Researcher: The target is a bacterial SnoaL-like domain-containing protein.

Target sequence: MTYQTPLSTSDRFEIVEQLNLHQRYIDNDASLASAQTYIGLYWPEAEFSVKDIRENVFRGVDGLKQLYDYAHSVFPLHLMRHALGTFVIDGGDNLAHVEWNWIVTWKAEKQGVVSTGTYTDRFEKRDGVWKCLSRASNVDPNWPADLFQPWVDRQETTFKAS

Starting minibinder: SREERIMKVMKRLAEEMKKLNLDEIREELEKVIESGDKKKFAEFYLKHKEYLVENHPNLMFRMGMFVFKNLPDDYMRVRKRIREQ

Here is the predicted structure of the unmutated complex.
């Protein structure tokens, strides 16, 4: 690693707090205010991608709004809880790469694990503030294995705006 | 091919419904499979989502992930149309 300015302890804490806020701001009923709060965790040009599916890269403020609305429309996120998993932070010079795990559980009368997976993130510090610049999500293929096996046909891997 | 994998996933969902004794819902899914029109799965999921959230939440999640990964535009278009009715 050839960083001139290594990540400080406060940098690392601030990045972890951003990861916690991401989890906190998605596990609710959708609203305009909640969507704006969630979008505010990202830089305006940020990208969110779902790894191993094509045509689902959500770019910028409009794309992140679409992601927020889409996720809440498909899943009853207010009945689920994202728990922060193991994270590894590496970086410097106002940049950080974070690999971390999610565990989603039912939080109401339902019980059990909903899903597990990983996020691969890039964060950037601007004007003293850390925010997410890119996030790639990857649902673990072993749950349920038959339904989530990766699409590995390389000619079918593309990006498309919604 | 991708379309073959999508159809295999739908058939596996139908087998899960058979094991759960969800015969009426399974028969609806089999009609979607026979139609070959994947956007009809988006309508099917939206129709049954609330029941499945309450009664078969893990099946709901598997179906939701299929929609989330494969049918984003179709699902959002169908949902918008239904909410405006």
């Amino acid at each position: 690693m050839t960083y001139q300015t290594p990540l400080s302890t406060s940098d690392r804490f601030e990045i972890v707090e951003q990861l916690n806020l991401h989890q906190r701001y998605i596990d609710n009923d959708a609203s305009l205010a909640s969507a704006q709060t969630y979008i505010g965790l990202y830089w305006p040009e940020a990208e969110f991608s779902v790894k191993d599916i094509r045509e689902n890269v959500f770019r910028g403020v409009d794309g992140l709004k679409q992601l927020y609305d889409y996720a809440h429309s498909v899943f009853p996120l207010h009945l689920m809880r994202h728990a922060l998993g193991t994270f590894v932070i590496d970086g410097g010079d106002n940049l950080a790469h974070v690999e971390w795990n999610w565990i989603v559980t039912w939080k109401a009368e339902k019980q059990g694990v909903v899903s597990t997976g990983t996020y691969t993130d890039r964060f950037e510090k601007r004007d003293g503030v850390w925010k997410c610049l890119s996030r790639a999500s990857n649902v673990d293929p072993n749950w349920p294995a038959d339904l989530f096996q990766p699409w590995v046909d390389r000619q079918e891997t593309t990006f498309k705006a919604s | 091919s991708r379309e073959e994998r999508i159809m295999k996933v739908m058939k596996r969902l139908a087998e899960e419904m058979k094991k759960l004794n969800l015969d009426e819902i399974r028969e609806e899914l089999e009609k979607v499979i026979e139609s070959g029109d994947k956007k009809k799965f988006a309508e099917f999921y939206l129709k049954h989502k609330e029941y499945l959230v309450e009664n078969h939440p893990n099946l709901m999640f598997r179906m939701g992930m299929f929609v989330f990964k494969n049918l984003p535009d179709d699902y959002m278009r169908v949902r918008k149309r239904i909410r405006e009715q």

Modeller: All structures and outcomes here come from computation, not from experimental measurement.

Researcher: In the binder's fourth helix, Met65 rests against target Phe75 and Phe148. What does M65A do?

Modeller: It is predicted to be severely damaging, and no reliable binding pose emerges. Alanine probably leaves a gap where the long, flexible methionine fits against the aromatic rings.

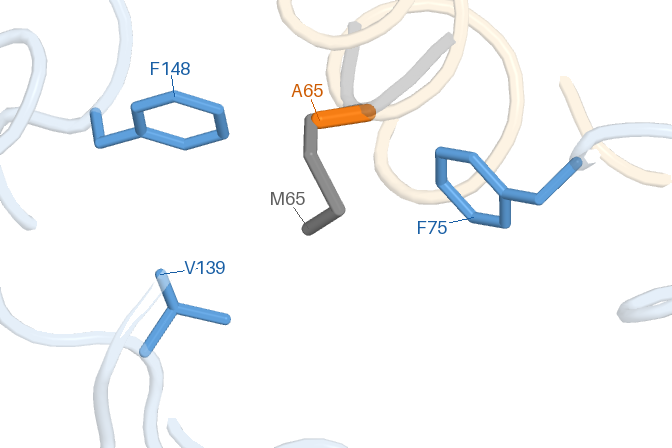
M65A overlaid on the starting pose near target Phe75, Val139 and Phe148, with the old side chain gray, the new one orange and target residues blue. Throughout, dashed lines are the polar contacts of just the one model drawn; the text goes by what most predictions agree on, which may be fewer bonds.

Researcher: What about K49E, P57E and F68I together? Binder Lys49 hydrogen-bonds to the backbone of target Ser73, Pro57 touches target Trp106 and Lys110, and Phe68 nestles among target Val50, Tyr70, Ala71, Val74 and Phe75.

Modeller: Predicted affinity falls steeply, and the mutant cannot be placed with confidence. Losing a hydrogen-bond donor, putting charge beside a tryptophan and removing a well-surrounded ring could each contribute.

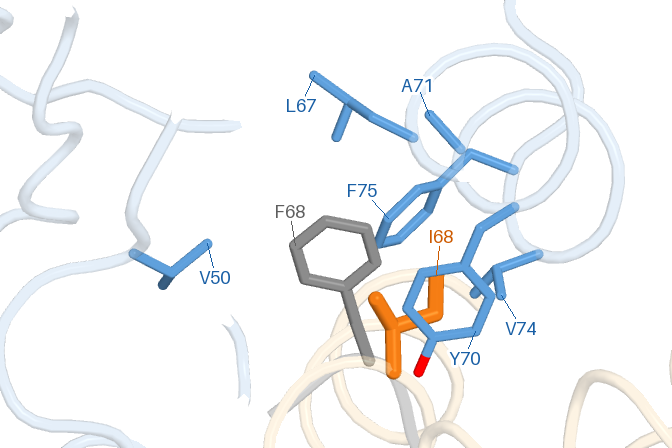
F68I overlaid on the starting pose among target Val50, Leu67, Tyr70, Ala71, Val74 and Phe75.

Researcher: Take Y45E, D73S and Y75L. Binder Tyr45 contacts target Val74, and Tyr75 covers target Tyr70, Ser73 and Val74, each also hydrogen-bonding to the target's backbone. Binder Asp73 has no regular partner.

Modeller: This mutant is expected to reduce affinity, and its pose is uncertain. The tyrosines supply both broad packing surfaces and hydroxyls, so their loss is the likelier cause, though no edit is isolated.

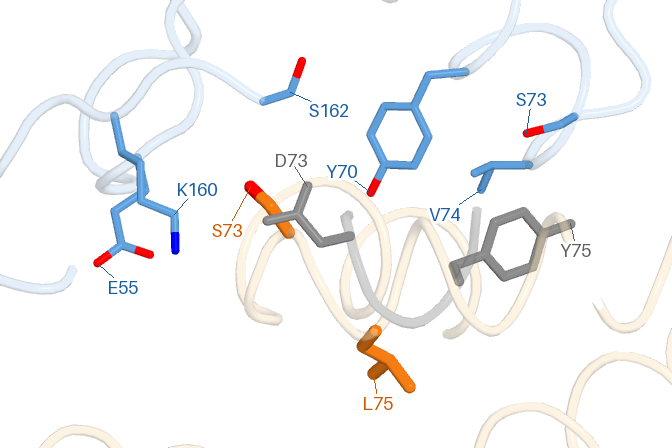
Y75L and D73S overlaid on the starting pose, with target residues including Tyr70, Ser73 and Val74.

Researcher: And F61R, R62Q and Y75R? Besides Tyr75, that changes binder Phe61, which lies against target Phe75, Val114, Ser115 and Trp143, and Arg62, which touches target Trp143 and Leu147.

Modeller: It is predicted to bind far more weakly, with no trustworthy pose. Two aromatic rings give way to charged side chains, which plausibly suit these largely nonpolar surfaces poorly.

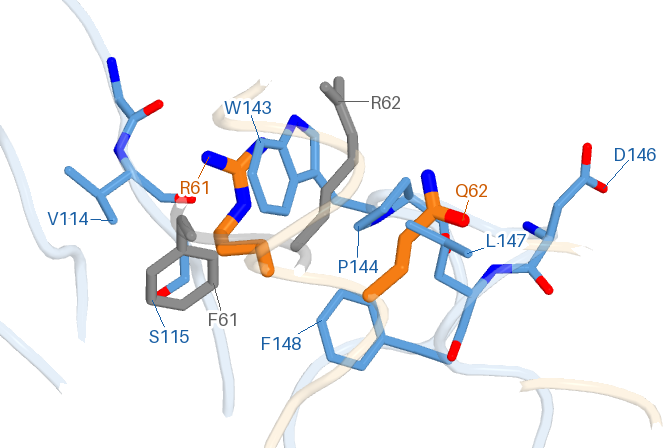
F61R and R62Q overlaid on the starting pose, with target residues including Val114, Ser115, Trp143 and Leu147.

Researcher: Binder Pro72 sits against target Asn56 and Tyr70. How does P72K fare?

Modeller: It is predicted to strengthen binding and becomes the current lead. Lysine keeps Tyr70 and trades Asn56 for target Phe58, so its long carbon chain may help by spanning both rings. Elsewhere, binder Arg2 no longer sits near the like-charged target Arg54, while binder Arg62 lets go of target Leu147.

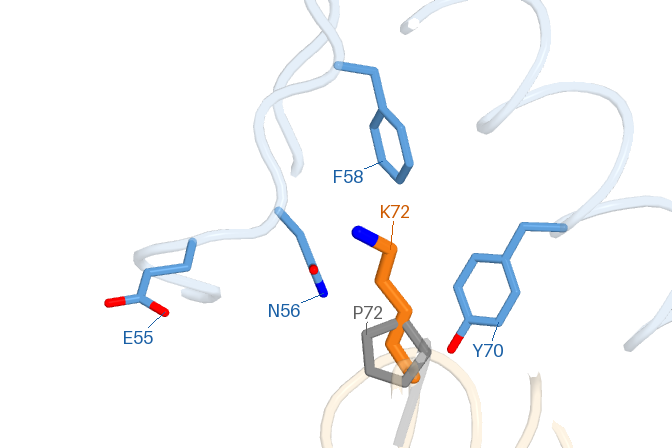
P72K beside target Glu55, Asn56, Phe58 and Tyr70.

Researcher: In that lead, binder Lys69 leans on target Ile53. What happens with K69A?

Modeller: The edit is predicted to be tolerated, with essentially no change, and is not kept. Alanine only grazes target Ile53, Asn56 and Trp151, which suggests the lysine's contact adds little.

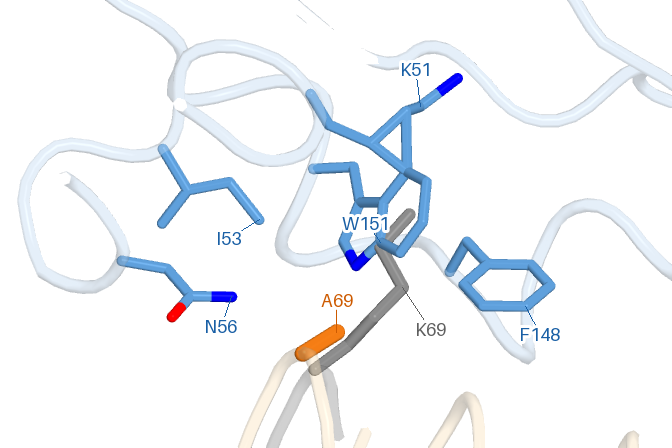
K69A with target residues including Ile53, Asn56 and Trp151.

Researcher: Consider R2L, R5K and K38A. Binder Arg5, in the first helix, just brushes target Gln149, while Arg2 and the third helix's Lys38 have no persistent contacts.

Modeller: Predicted affinity falls. The binder shifts, bringing Leu2 against target Ile53 and Arg54, Lys5 against Ile53, and binder Val9 and Leu13 against target Trp143. Ala38 stays unengaged. These added contacts do not explain the decline.

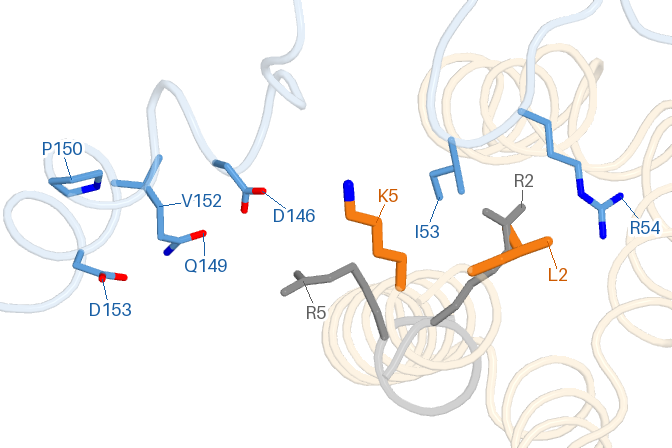
R2L and R5K with target residues including Ile53, Arg54 and Gln149.

Researcher: What about Y75N alone? Binder Tyr75 still covers target Tyr70, Ser73 and Val74 and bonds to the Ser73 backbone.

Modeller: That is expected to reduce affinity sharply. Asparagine touches Tyr70 and forms a hydrogen bond to Ser73, but gives up the backbone bond and the packing against Ser73 and Val74. A small polar group apparently cannot replace the ring's coverage. This fits the earlier mutants carrying leucine or arginine here, although they had other edits.

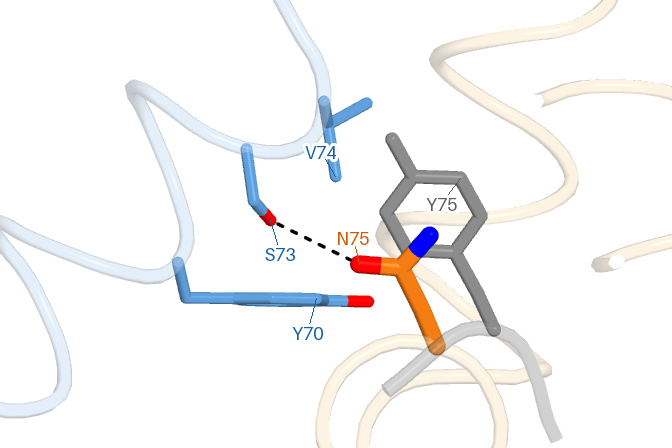
Y75N beside target Tyr70, Ser73 and Val74.

Researcher: Now F61L, F66M and V67K. Binder Phe61 meets target Phe75, Val114 and Ser115, Phe66 has no stable contact, and the Val67 backbone hydrogen-bonds to target Tyr70.

Modeller: The combination is predicted to be highly damaging and yields no dependable pose. Leucine may underfill the phenylalanine's site, but the other edits could also disturb how this helix sits.

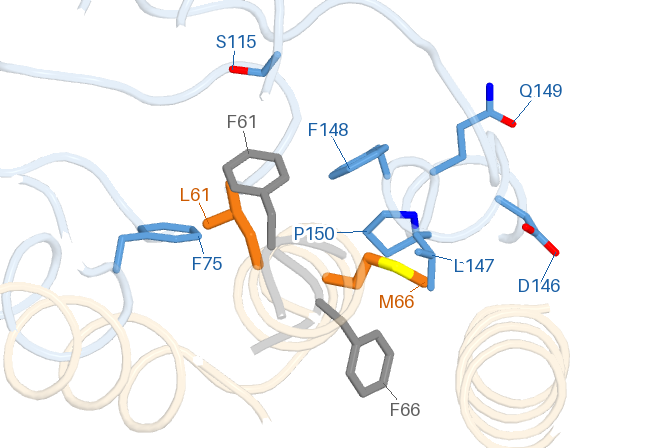
F61L and F66M overlaid on the lead's pose, with target residues including Phe75, Ser115 and Phe148.

Researcher: How about V9I, R12K and F68G? Binder Val9 and Arg12 make no lasting contact in this lead. Phe68 touches target Tyr70, Ala71, Val74 and Phe75, and its backbone bonds to Tyr70.

Modeller: Binding is predicted to weaken greatly, and the placement is again unreliable. The first two edits are conservative, so suspicion falls on F68G, which removes a central side chain and may loosen the helix. That remains an inference.

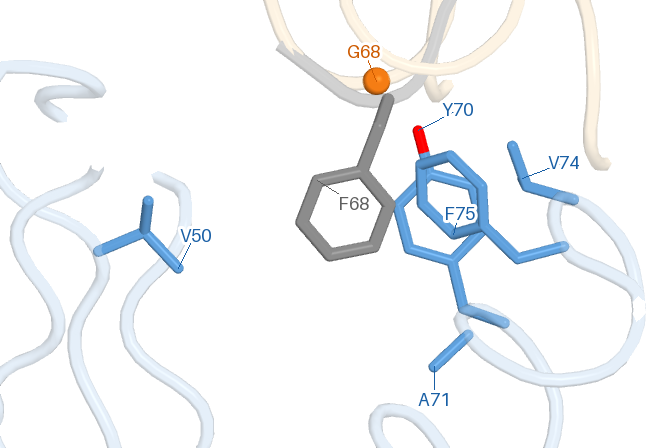
F68G overlaid on the lead's pose among target Val50, Tyr70, Ala71, Val74 and Phe75.

Researcher: Binder Lys72 lies across target Phe58 and Tyr70. What does K72L give?

Modeller: The mutant is predicted to bind more weakly. Leucine keeps only Tyr70, and the pose moves. Binder Met76 and Arg79 gain contacts with target Ser73, but the backbones of binder Val67 and Phe68 lose their bonds to Tyr70. Neither proline nor leucine engages Phe58, so reach may matter more here than hydrophobicity.

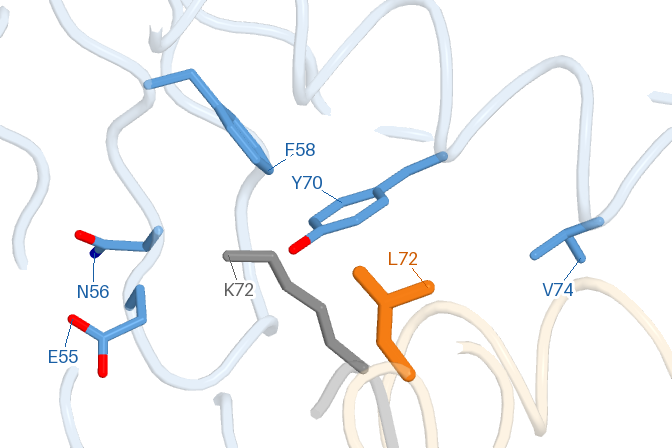
K72L with target residues including Asn56, Phe58 and Tyr70.

Researcher: Take E16A, K69A and D74E. Binder Lys69 touches target Ile53, whereas Glu16 and Asp74 have no consistent partners.

Modeller: Predicted affinity rises substantially, making this the current lead. In a shifted pose, Glu74 forms a salt bridge with target Arg54, while Ala69 contacts target Asp52 and bonds through its backbone to target Asn56. Binder Arg2, Arg5 and Ile6 settle against target Ile53, and Ala16 stays unengaged. Glutamate's extra length may help it reach Arg54. K69A alone made little difference, so the gain seems to need at least one of the other edits.

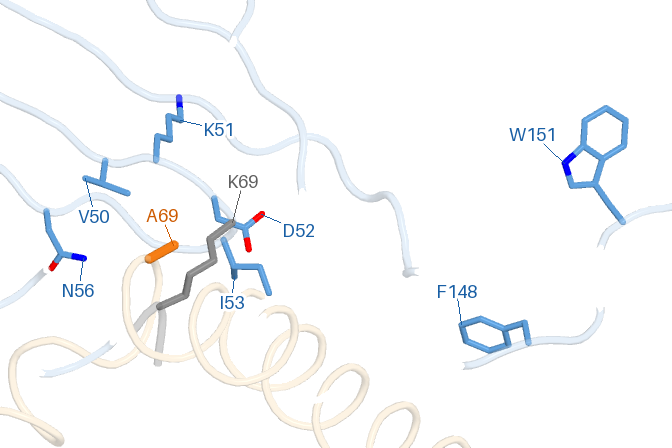
K69A with target residues including Asp52, Ile53 and Asn56.

Researcher: From there, what of F61Y, R62F and V67I? Binder Phe61 now sits among target Phe75, Met80, Val104, Val114 and Ser115. Arg62 touches target Trp143, and the Val67 backbone bonds to target Tyr70.

Modeller: They are predicted to weaken binding considerably. Locally, little looks amiss: Tyr61 keeps its neighbours and adds a hydrogen bond to Ser115, Phe62 adds target Leu147, and Ile67 retains the backbone bond. However, binder Arg5 and Ile6 leave target Ile53, and Ile6 also leaves Arg54. That loss, or burying a hydroxyl in a greasy pocket, may be responsible.

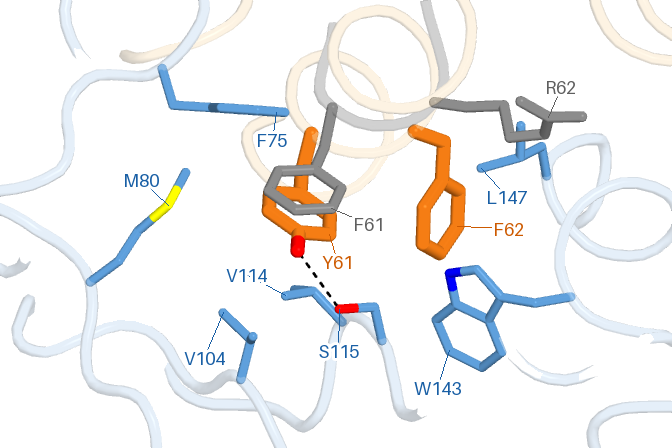
F61Y and R62F with target residues including Phe75, Met80, Val104, Ser115 and Trp143.

Researcher: And R2E, R62F and G64A? Binder Arg2 contacts target Ile53, Arg62 contacts target Trp143, and Gly64 only skims target Val74 and Phe75.

Modeller: Together they are predicted to be tolerated, leaving the current lead in place. Glu2 keeps Ile53 and forms a salt bridge with target Arg54, Phe62 meets Trp143 and Pro144, and Ala64 presses on Phe75. Meanwhile, binder Leu13 loses target Trp143 and binder Tyr45 stops packing against target Val74. Gains and losses may cancel.

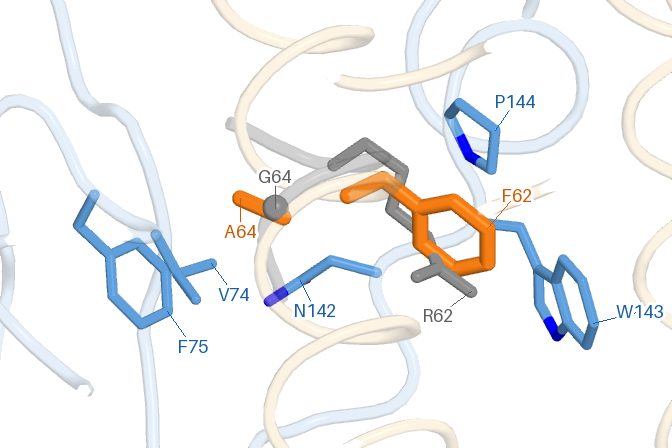
R62F and G64A with target residues including Val74, Phe75, Trp143 and Pro144.

Researcher: Binder Ile6 rests on target Ile53 and Arg54. What does I6D do?

Modeller: It is expected to reduce affinity. Aspartate holds no regular contact, despite the nearby arginine. Binder Arg2 and Arg5 also leave Ile53, although Arg2 finds a salt bridge with target Glu55. Nonpolar packing here probably helps hold the first helix against this loop.

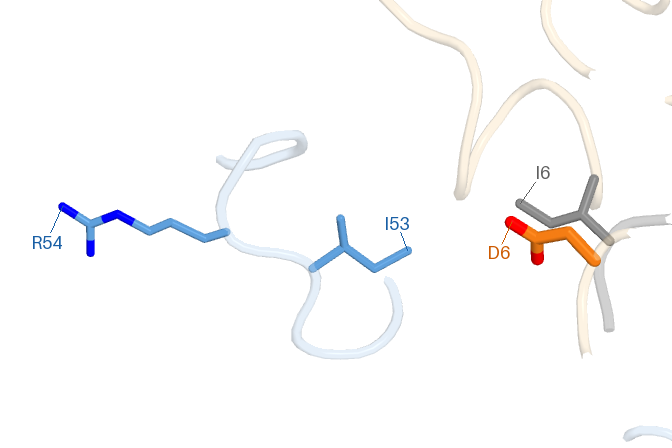
I6D beside target Ile53 and Arg54.

Researcher: What about G64A by itself, where binder Gly64 lies close to target Val74 and Phe75?

Modeller: Predicted affinity drops steeply. Alanine contacts Phe75 and the binder's Phe68 backbone gains a bond to target Asn56, but binder Ile6 loses target Ile53 and Arg54. The added methyl may nudge the binder out of its best fit. Since G64A was tolerated alongside R2E and R62F, one or both of those probably compensated, perhaps through the salt bridge from Glu2.

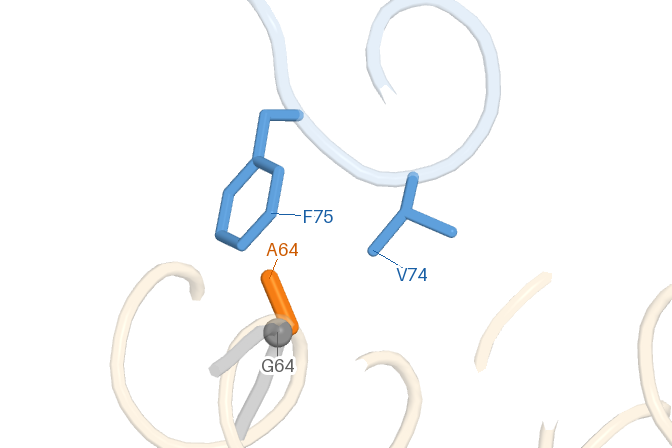
G64A beside target Val74 and Phe75.

Researcher: Which design comes out best overall?

Modeller: The one carrying E16A, K69A, P72K and D74E. It is predicted to bind far more tightly than the starting design, and its interface is modelled with confidence.

Final sequence: SREERIMKVMKRLAEAMKKLNLDEIREELEKVIESGDKKKFAEFYLKHKEYLVENHPNLMFRMGMFVFANLKDEYMRVRKRIREQ

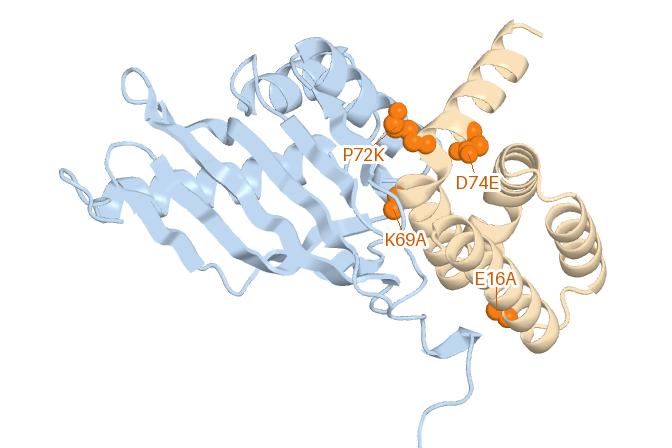
The final complex, with the target pale blue, the binder pale orange and side chains that differ from the start as orange spheres.

Researcher: So what does this target want from a binder?

Modeller: The predictions favor large nonpolar side chains along the binder's fourth helix. Met65 covers target Phe75 and Val139, and Tyr75 covers target Tyr70, Ser73 and Val74, with single edits supporting both choices. Phe61, in the pocket lined by target Phe75, Met80 and Val104, and Phe68, between target Val50, Tyr70 and Phe75, also appear central, though they were only changed in combination.

Around that core, they favor glycine at binder position 64, a long lysine at 72 reaching target Phe58, and nonpolar Ile6 against target Ile53. Alanine suffices at binder position 69. An acidic side chain that reaches target Arg54, as binder Glu74 does, looks useful, though its contribution is not isolated.

They argue against shrinking the core side chains, placing charge or polarity on nonpolar patches, and adding bulk at position 64 alone. A new contact offers little predicted benefit if it costs packing or backbone hydrogen bonds elsewhere.